A nanobody against a putative anti-sigma factor antagonist from Brachyspira

We start with a nanobody of 124 residues, modelled against a putative anti-sigma factor antagonist from Brachyspira. It sits across a strand near the target's N terminus, the end of a helix, and the loop that follows each.

The target sequence is: MAIEFNDAYISIVPEANLCSSEEIYRFANESEEAASIRMPIVILDLKNTKEINSAGIAKILKLYKNLQALKIKLYMMNLNADVEPILKNLLLTYLITKIESVKDLDL

The starting nanobody is: EVQLLESGGGEVQPGGSLRLSCAASGFTVGARIMSWYRQAPGKQREWVSIIFISGYTNYAESVKGRFTISRDNAKNTLYLQMSSLRAEDTAVYYCARLRPNAKSWSDPSYYDYWGQGTLVTVKP

Co-folded model of the target and the binder:
């Protein structure tokens, strides 16, 4: 399972890239599960994601919109050197706050 | 020190009800993710139910609709209300606290503290 449970937040930790249909389907299902728990914070941890395509980006945006509607704050972290410029050029790093550590959240 | 103490077990007829309690000390039960587990004779411990600090709850399929997890933060106590009990529910019941960064709620290795257990016997 690519979800990690913590007392004040849930982390979604994709185990692979976000490119293939299977990878994106799994991410979407894990995202829906994480949102259903209604914790106040969700962290998207991209430490294992070396590559992302437009379909993967669309699912990250869907996650953001769904969590925003639920008043759940979404952060992302551990953006790989190949992934971060893609998300930055599409302005997702302005929409979804990047953090360096969970400690940045003052929990 | 962190301690968990279960009570409320006993013998019951099929179809009966029991309420288990888990009194916690050394931490605030409402600030942690908590589960009930059970262990039947000759079997491994199995997950029964979980409650998150958000109030979200979930249940093993075998108990869904019959068991209800809850907590009372003023008494620092976790509860399991069991109804429509069956012979296969006979087990020692444990409350347990999920450690941070857990990757599963149904794997006992992700729990850092356990109670001693309370026996529930459903007569044949």
């Amino acid at each position: 399972m690519a979800i990690e449970f913590n007392d004040a937040y849930i982390s979604i930790v994709p185990e692979a890239n976000l490119c293939s249909s299977e990878e994106i389907y799994r991410f979407a299902n894990e995202s829906e599960e994480a949102a259903s728990i209604r914790m106040p914070i969700v962290i998207l941890d991209l430490k294992n994601t070396k590559e992302i395509n437009s379909a993967g980006i669309a699912k990250i945006l869907k996650l953001y919109k769904n969590l925003q509607a639920l008043k759940i704050k979404l952060y992302m972290m551990n953006l790989n050197a190949d992934v971060e410029p893609i998300l930055k050029n599409l302005l997702l790093t302005y929409l979804i706050t990047k953090i360096e550590s969970v400690k940045d959240l003052d929990l | 020190e962190v301690q968990l103490l279960e009570s409320g077990g006993g013998e019951v007829q099929p179809g009966g009800s029991l309420r288990l309690s888990c009194a916690a000390s050394g931490f605030t039960v409402g600030a942690r993710i908590m589960s009930w587990y059970r262990q039947a004779p000759g079997k491994q411990r199995e997950w029964v139910s979980i409650i998150f600090i958000s109030g979200y709850t979930n249940y093993a399929e075998s108990v869904k609709g019959r068991f209800t997890i809850s907590r009372d933060n003023a008494k620092n106590t976790l509860y399991l209300q069991m109804s429509s009990l069956r012979a296969e529910d006979t087990a020692v019941y444990y409350c347990a606290r999920l450690r941070p960064n857990a990757k599963s709620w149904s794997d006992p290795s992700y729990y850092d503290y356990w109670g001693q257990g309370t026996l529930v016997t459903v007569k044949p």

Residues are numbered sequentially along each chain, without an antibody numbering scheme. In the binder's CDR3, N101 and A102 make backbone-to-backbone hydrogen bonds with F5 on the target strand, and N101 also bonds to target N6. Binder K103 lies against target E4, and binder W105 against target F5. From CDR1, R32 forms a salt bridge with target D7. The CDR2 residues F52, I53, S54 and Y56 gather around target I37 and M39.

All the structures and outcomes here come from computation, and none reflects a measured affinity. Each trial changes the best nanobody so far, which we call the parent, and is judged against it.

Trial 1 makes the substitution W105->Y, which is predicted to be helpful. Tyrosine rests against target F5 just as tryptophan does, so the aromatic pairing survives with a smaller ring. The contacts do not explain the gain. We carry Y105 forward.

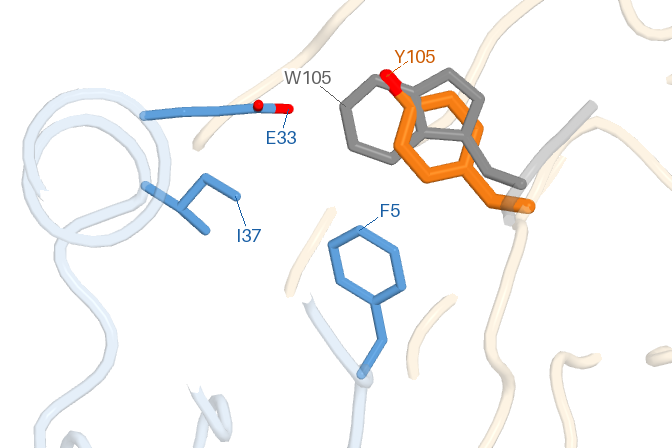
W105->Y beside target F5, E33 and I37, with the old side chain in gray, the new one in orange and target residues in blue. Each close-up shows one of several predicted models, with close polar atoms joined by dashes; the discussion ignores those that don't recur across predictions.

Trial 2 combines F52->Y with N101->H, and the calculation strongly disfavors the pair. In the parent, F52 nestles among target F5, I37 and M39, while N101 bonds through its backbone to target F5 and N6. The variant cannot be placed reliably. A hydroxyl may suit that greasy patch poorly, or histidine may crowd the strand.

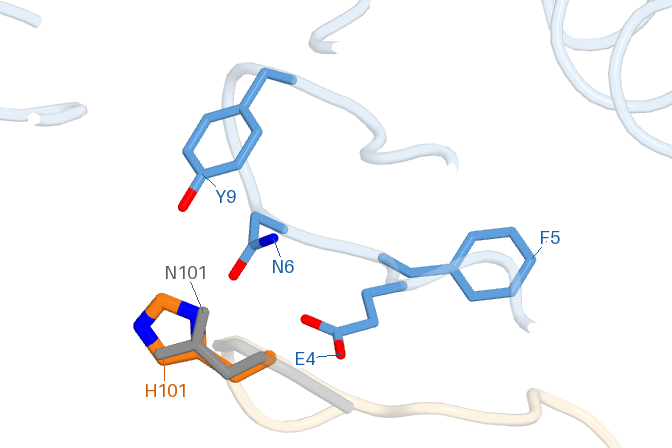
N101->H near target E4, F5, N6 and Y9.

In trial 3, S104->T and Y105->R are expected to hurt badly. The parent's S104 only grazes target F5, whereas Y105 leans on it. There is no dependable model of the new complex, but replacing an aromatic partner with a charged one is a plausible cause. The threonine could contribute too.

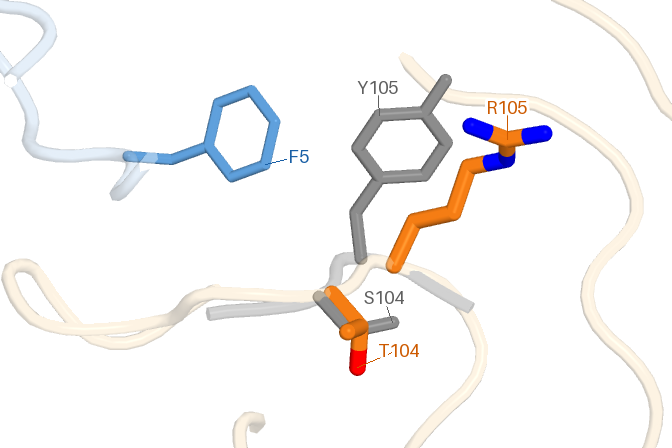
S104->T and Y105->R, overlaid on the parent's pose, with target F5.

Trial 4 pairs I33->V with F52->M and is computed to be highly unfavorable. Binder I33 normally touches target D7, and F52 spans target F5, I37 and M39. Both replacements remain hydrophobic, yet the binder's position becomes uncertain, which suggests that shape matters as well as greasiness.

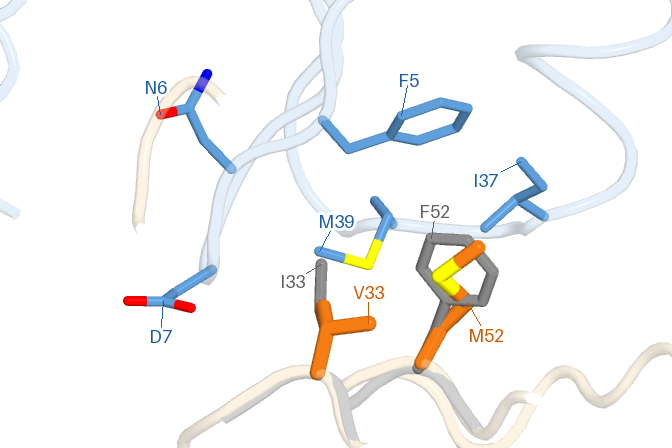
I33->V and F52->M, laid onto the parent's pose, among target F5, D7, I37 and M39.

Trial 5 brings F52->L and Y56->I, a combination predicted to be very harmful. It removes both the ring over the target's hydrophobic patch and the ring against target S36 and I37, and no convincing arrangement emerges. Branched aliphatic side chains may cover these surfaces less well, although we cannot divide the blame.

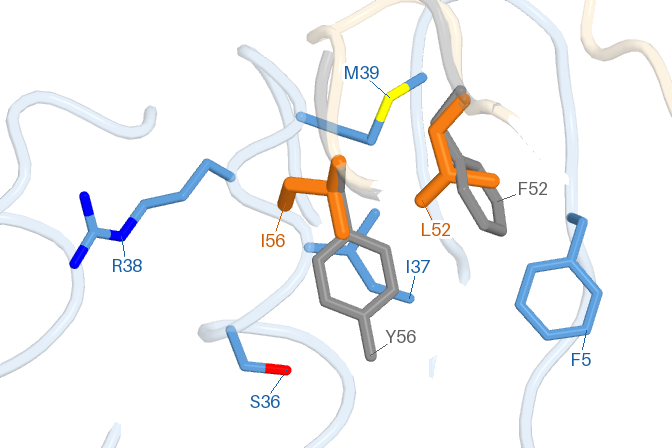
F52->L and Y56->I, superimposed on the parent's pose, with target F5, S36, I37 and M39.

Trial 6 makes a single substitution, Y105->H, and it is strongly disfavored by the calculation. Histidine still meets target F5, but elsewhere binder S54 loses its contact with target M39. Having a ring at this position is apparently not enough. Histidine is smaller and more polar than tyrosine or tryptophan, and may be a poorer partner for phenylalanine.

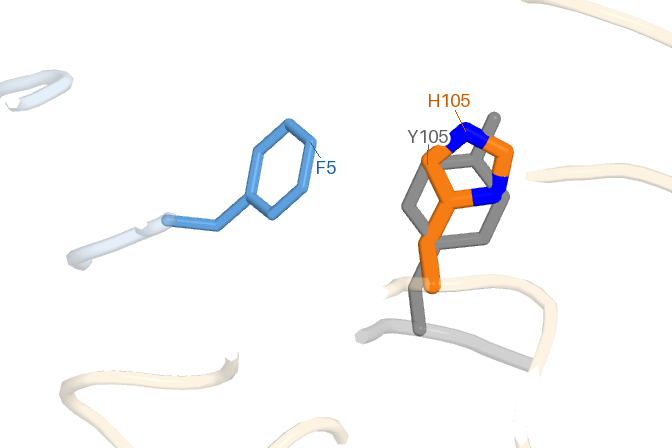
Y105->H next to target F5.

With A31->T and Y56->H, trial 7 is expected to hurt. Binder position 31 only brushes target D7, before and after. H56 keeps the tyrosine's contact with target I37 but gives up target S36, and binder F52 loses touch with target M39. Thinner packing around the helix end is a likely explanation, though the two substitutions are not separated.

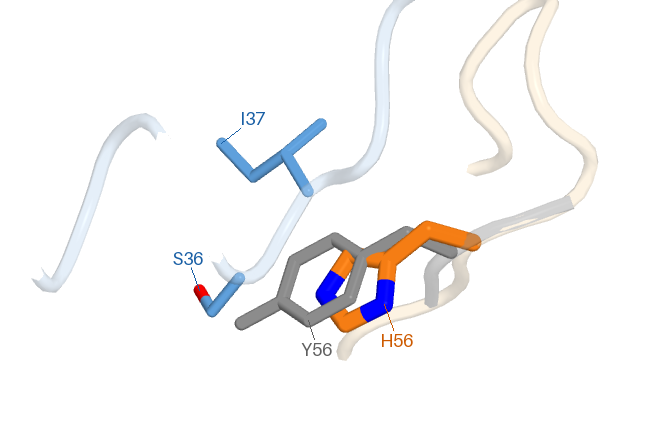
Y56->H beside target S36 and I37.

Trial 8, R32->N, is computed to be very unfavorable. The parent's arginine lies along target D7 and forms a salt bridge with it. Asparagine is shorter and neutral, and the variant has no trustworthy placement. Since nothing else changes, we can reasonably infer that the arginine's charge, its reach, or both help to position the binder.

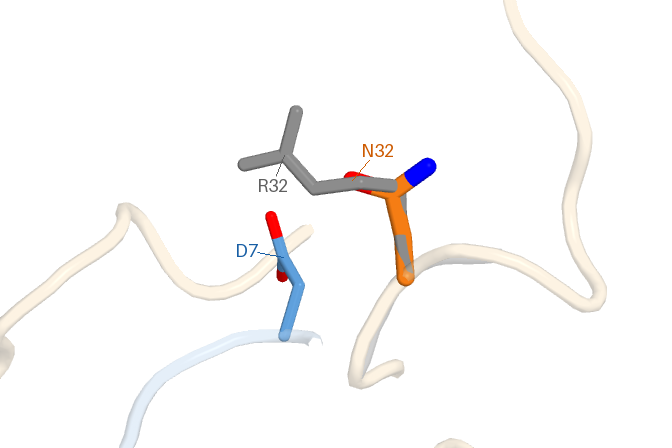
R32->N, overlaid on the parent's pose, with target D7.

Trial 9 joins A102->G to K103->I, and together they are predicted to be severely harmful. In the parent, A102 bonds to the backbone of target F5 and K103 rests on target E4. The new geometry is unresolved. Glycine can still make backbone bonds, while isoleucine removes a positive charge beside an acidic residue, so the lysine's loss is a reasonable but unproven suspect.

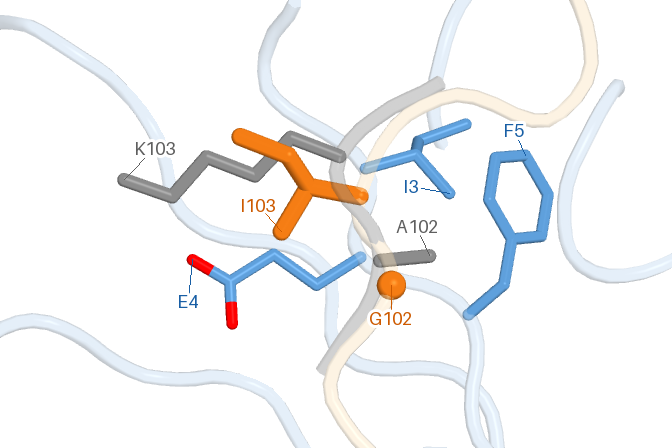
A102->G and K103->I, laid onto the parent's pose, along target I3, E4 and F5.

Trial 10 introduces R32->A and Y56->S, which the calculation heavily disfavors. Alanine cannot form the salt bridge to target D7, and serine offers little of the surface that tyrosine lays on target S36 and I37. The model finds no clear way to seat this variant, and either loss might be enough.

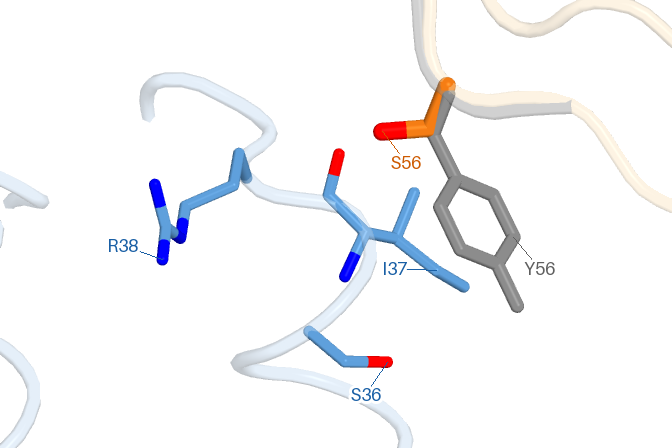
Y56->S, superimposed on the parent's pose, near target S36, I37 and R38.

In trial 11, S54->Y with L98->I is computed to be unfavorable. Y54 keeps contact with target M39 and reaches target P40, but the serine's hydrogen bond to the backbone of target I37 is gone. Binder L98 skims target F5 and D7, whereas I98 makes no consistent contact. Binder I33 gains a backbone hydrogen bond to target D7, yet the additions apparently do not repay the losses.

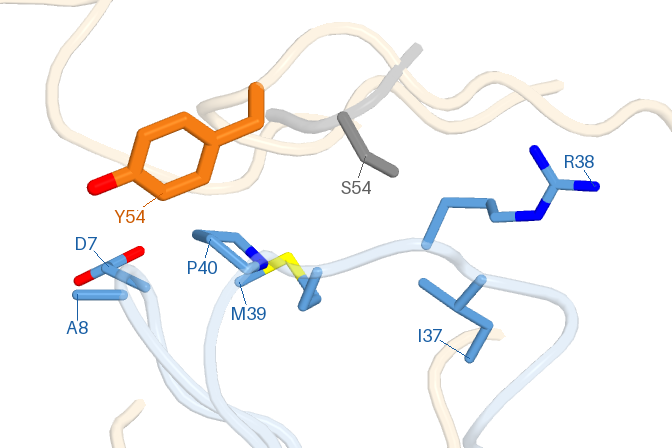
S54->Y with target residues including I37, M39 and P40.

Trial 12 takes I53->Y and S54->W together, and they are expected to hurt a great deal. The parent's I53 touches target D7 and M39, while S54 bonds to the backbone of target I37. Two bulky neighbors may overfill this space, and the serine hydroxyl disappears as well. Without a reliable structure, that remains an inference.

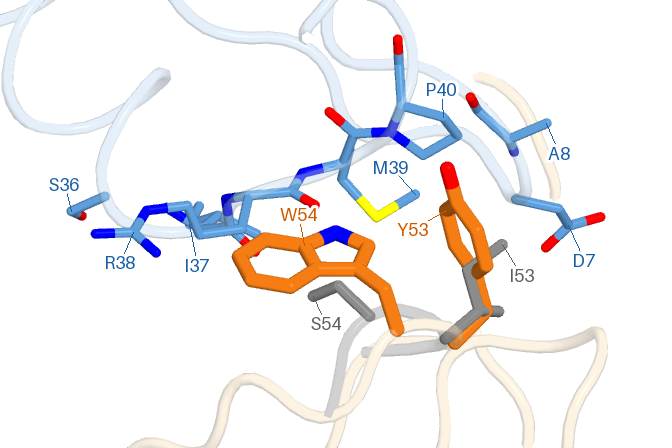
I53->Y and S54->W, overlaid on the parent's pose, near target D7, I37, M39 and P40.

For trial 13, the substitutions are I33->W and S54->L, and they are predicted to be very harmful. A large ring replaces the isoleucine beside target D7, and leucine has no hydroxyl to offer the backbone of target I37. Crowding or the missing bond could be responsible, but the complex is too uncertain to tell us which.

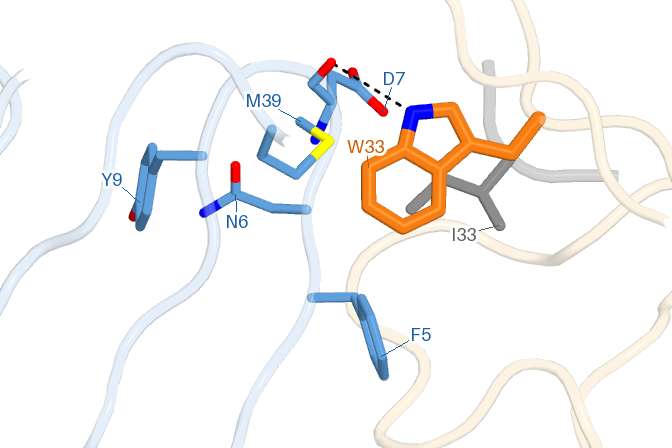
I33->W among target F5, N6, D7, Y9 and M39.

Trial 14 combines N101->G with Y105->W, and the calculation favors it. Glycine preserves the backbone hydrogen bonds to target F5 and N6, and tryptophan takes over the packing on target F5. We carry both forward.

Notice that this new parent differs from the start only at position 101, and outranks a design that already beats the start. So the glycine is itself expected to help, at least alongside W105. Perhaps it lets the loop settle against the strand with less strain.

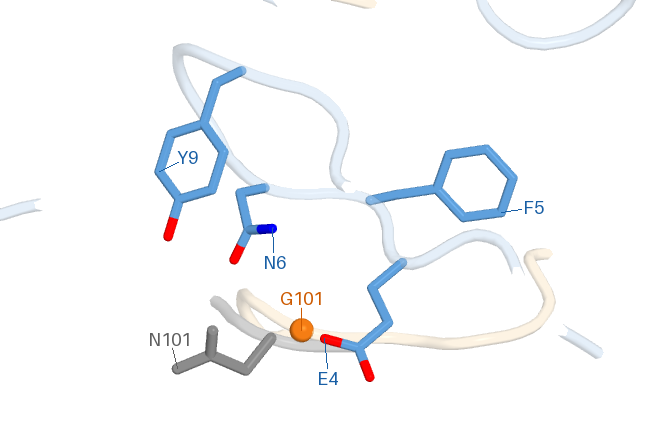
N101->G alongside target E4, F5, N6 and Y9.

Trial 15, with S54->V and G101->W, is computed to be highly unfavorable. Valine cannot reproduce the serine's side-chain bond to target I37, and tryptophan adds great bulk where the binder's backbone meets target F5 and N6. Either could explain why the model no longer settles on a placement.

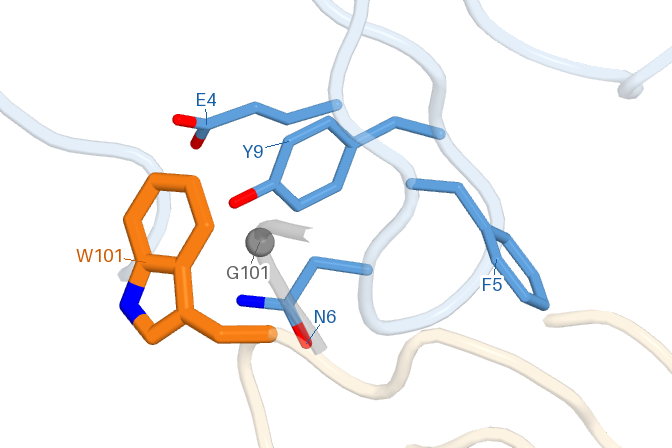
G101->W near target E4, F5, N6 and Y9.

Trial 16 tests Y56->M alone, and it is expected to hurt severely. The parent's tyrosine covers target S36 and I37, and with methionine no credible complex is found. This time the effect belongs to one position. A broad, rigid ring seems to fit the helix surface better than a flexible chain does.

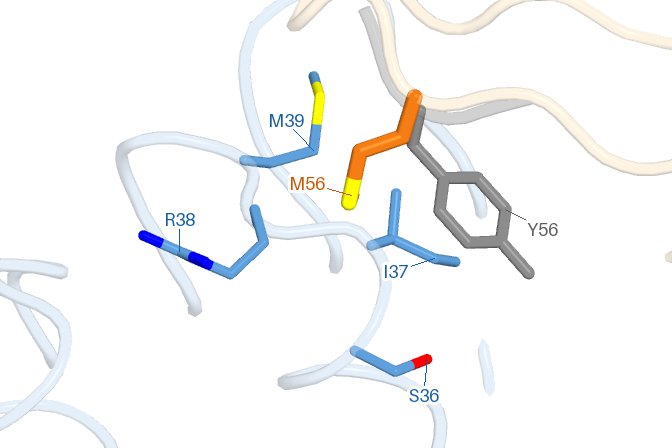
Y56->M, laid onto the parent's pose, with target S36, I37, R38 and M39.

In trial 17, I33->V plus G101->H is strongly disfavored by the calculation. In this parent, I33 lies against target F5, and G101 bonds to target F5 and N6. The variant's own contacts cannot be read with confidence. Valine may leave a gap, or histidine may obstruct the close approach of the backbones.

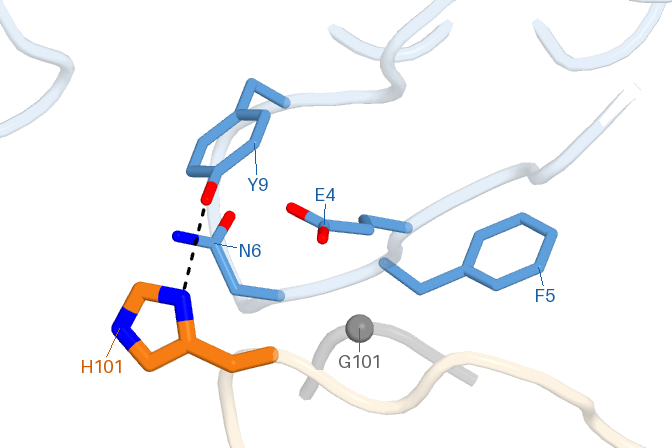
G101->H beside target E4, F5, N6 and Y9.

Trial 18 pairs I53->P with A102->G and is predicted to be helpful. Proline keeps the contact with target M39 but drops the one with target D7, and glycine retains the backbone bond to target F5. Elsewhere, binder I33 now touches target N6, and binder L98 packs against target F5. A stiffer CDR2 turn or a more pliable CDR3 may allow closer seating, but neither substitution can take the credit alone. Both enter the parent.

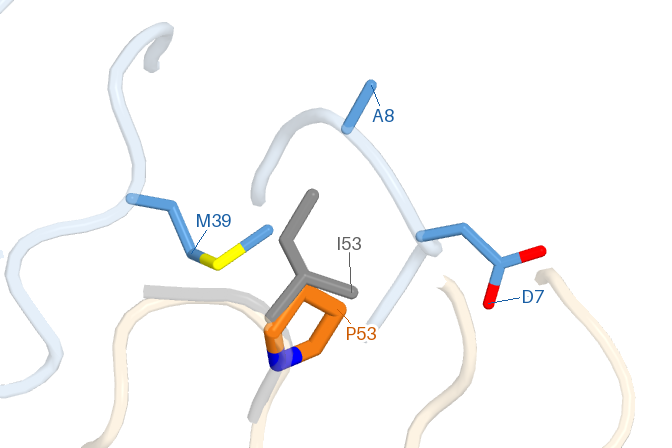
I53->P with target D7, A8 and M39.

Trial 19 makes Y56->I and L98->I, which are computed to be very unfavorable. In the parent, Y56 rests on target S36 and I37, and L98 on target F5. The variant lacks a well-defined position. Isoleucine branches close to the backbone and may reproduce neither the tyrosine's flat face nor the leucine's reach. The parent stays.

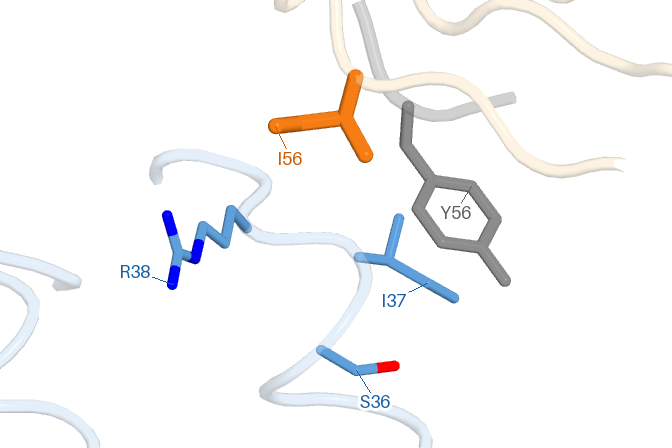
Y56->I, superimposed on the parent's pose, near target S36, I37 and R38.

The best design overall is therefore the one from trial 18, which differs from the start by I53->P, N101->G and A102->G. The calculation strongly favors it over the starting nanobody, and its interface is predicted with confidence.

Its sequence is: EVQLLESGGGEVQPGGSLRLSCAASGFTVGARIMSWYRQAPGKQREWVSIIFPSGYTNYAESVKGRFTISRDNAKNTLYLQMSSLRAEDTAVYYCARLRPGGKSWSDPSYYDYWGQGTLVTVKP

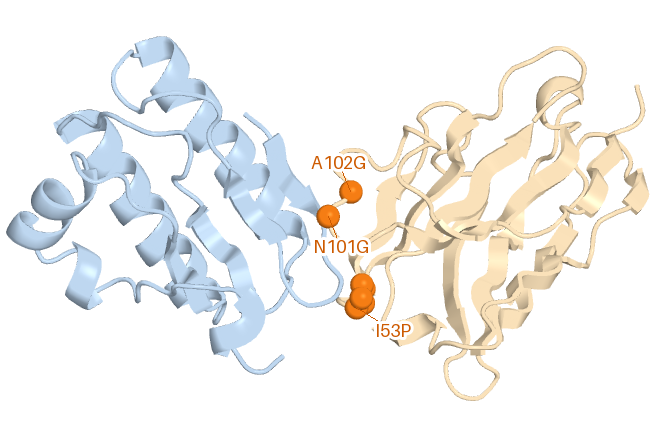
The whole final complex, with the target in pale blue, the binder in pale orange and the side chains that differ from the start as orange spheres.

So what does this target want from a binder? Along its strand, the predictions favor backbone hydrogen bonds from binder positions 101 and 102, with glycine at both in the best design. Every variant with a ring at 101 fares badly, though each carries a second substitution. Around target F5, they favor tryptophan or tyrosine at binder position 105 over histidine, with I33 and L98 supplying further hydrophobic packing.

At the helix end, the predictions favor keeping F52 over target F5, I37 and M39, and Y56 against target S36 and I37. Between those rings, the best design has a compact proline at 53 and a serine at 54 that can bond to the target's backbone. The case for Y56 includes a single substitution, while the evidence at 52, 53 and 54 comes only from pairs.

For the target's acidic residues, they favor binder R32 opposite D7 and, less certainly, binder K103 beside E4. On this computed evidence, the things to avoid are removing the salt bridge, trading the aromatic side chains for aliphatic or strongly polar ones, and adding bulk where the binder comes close to the target's backbone.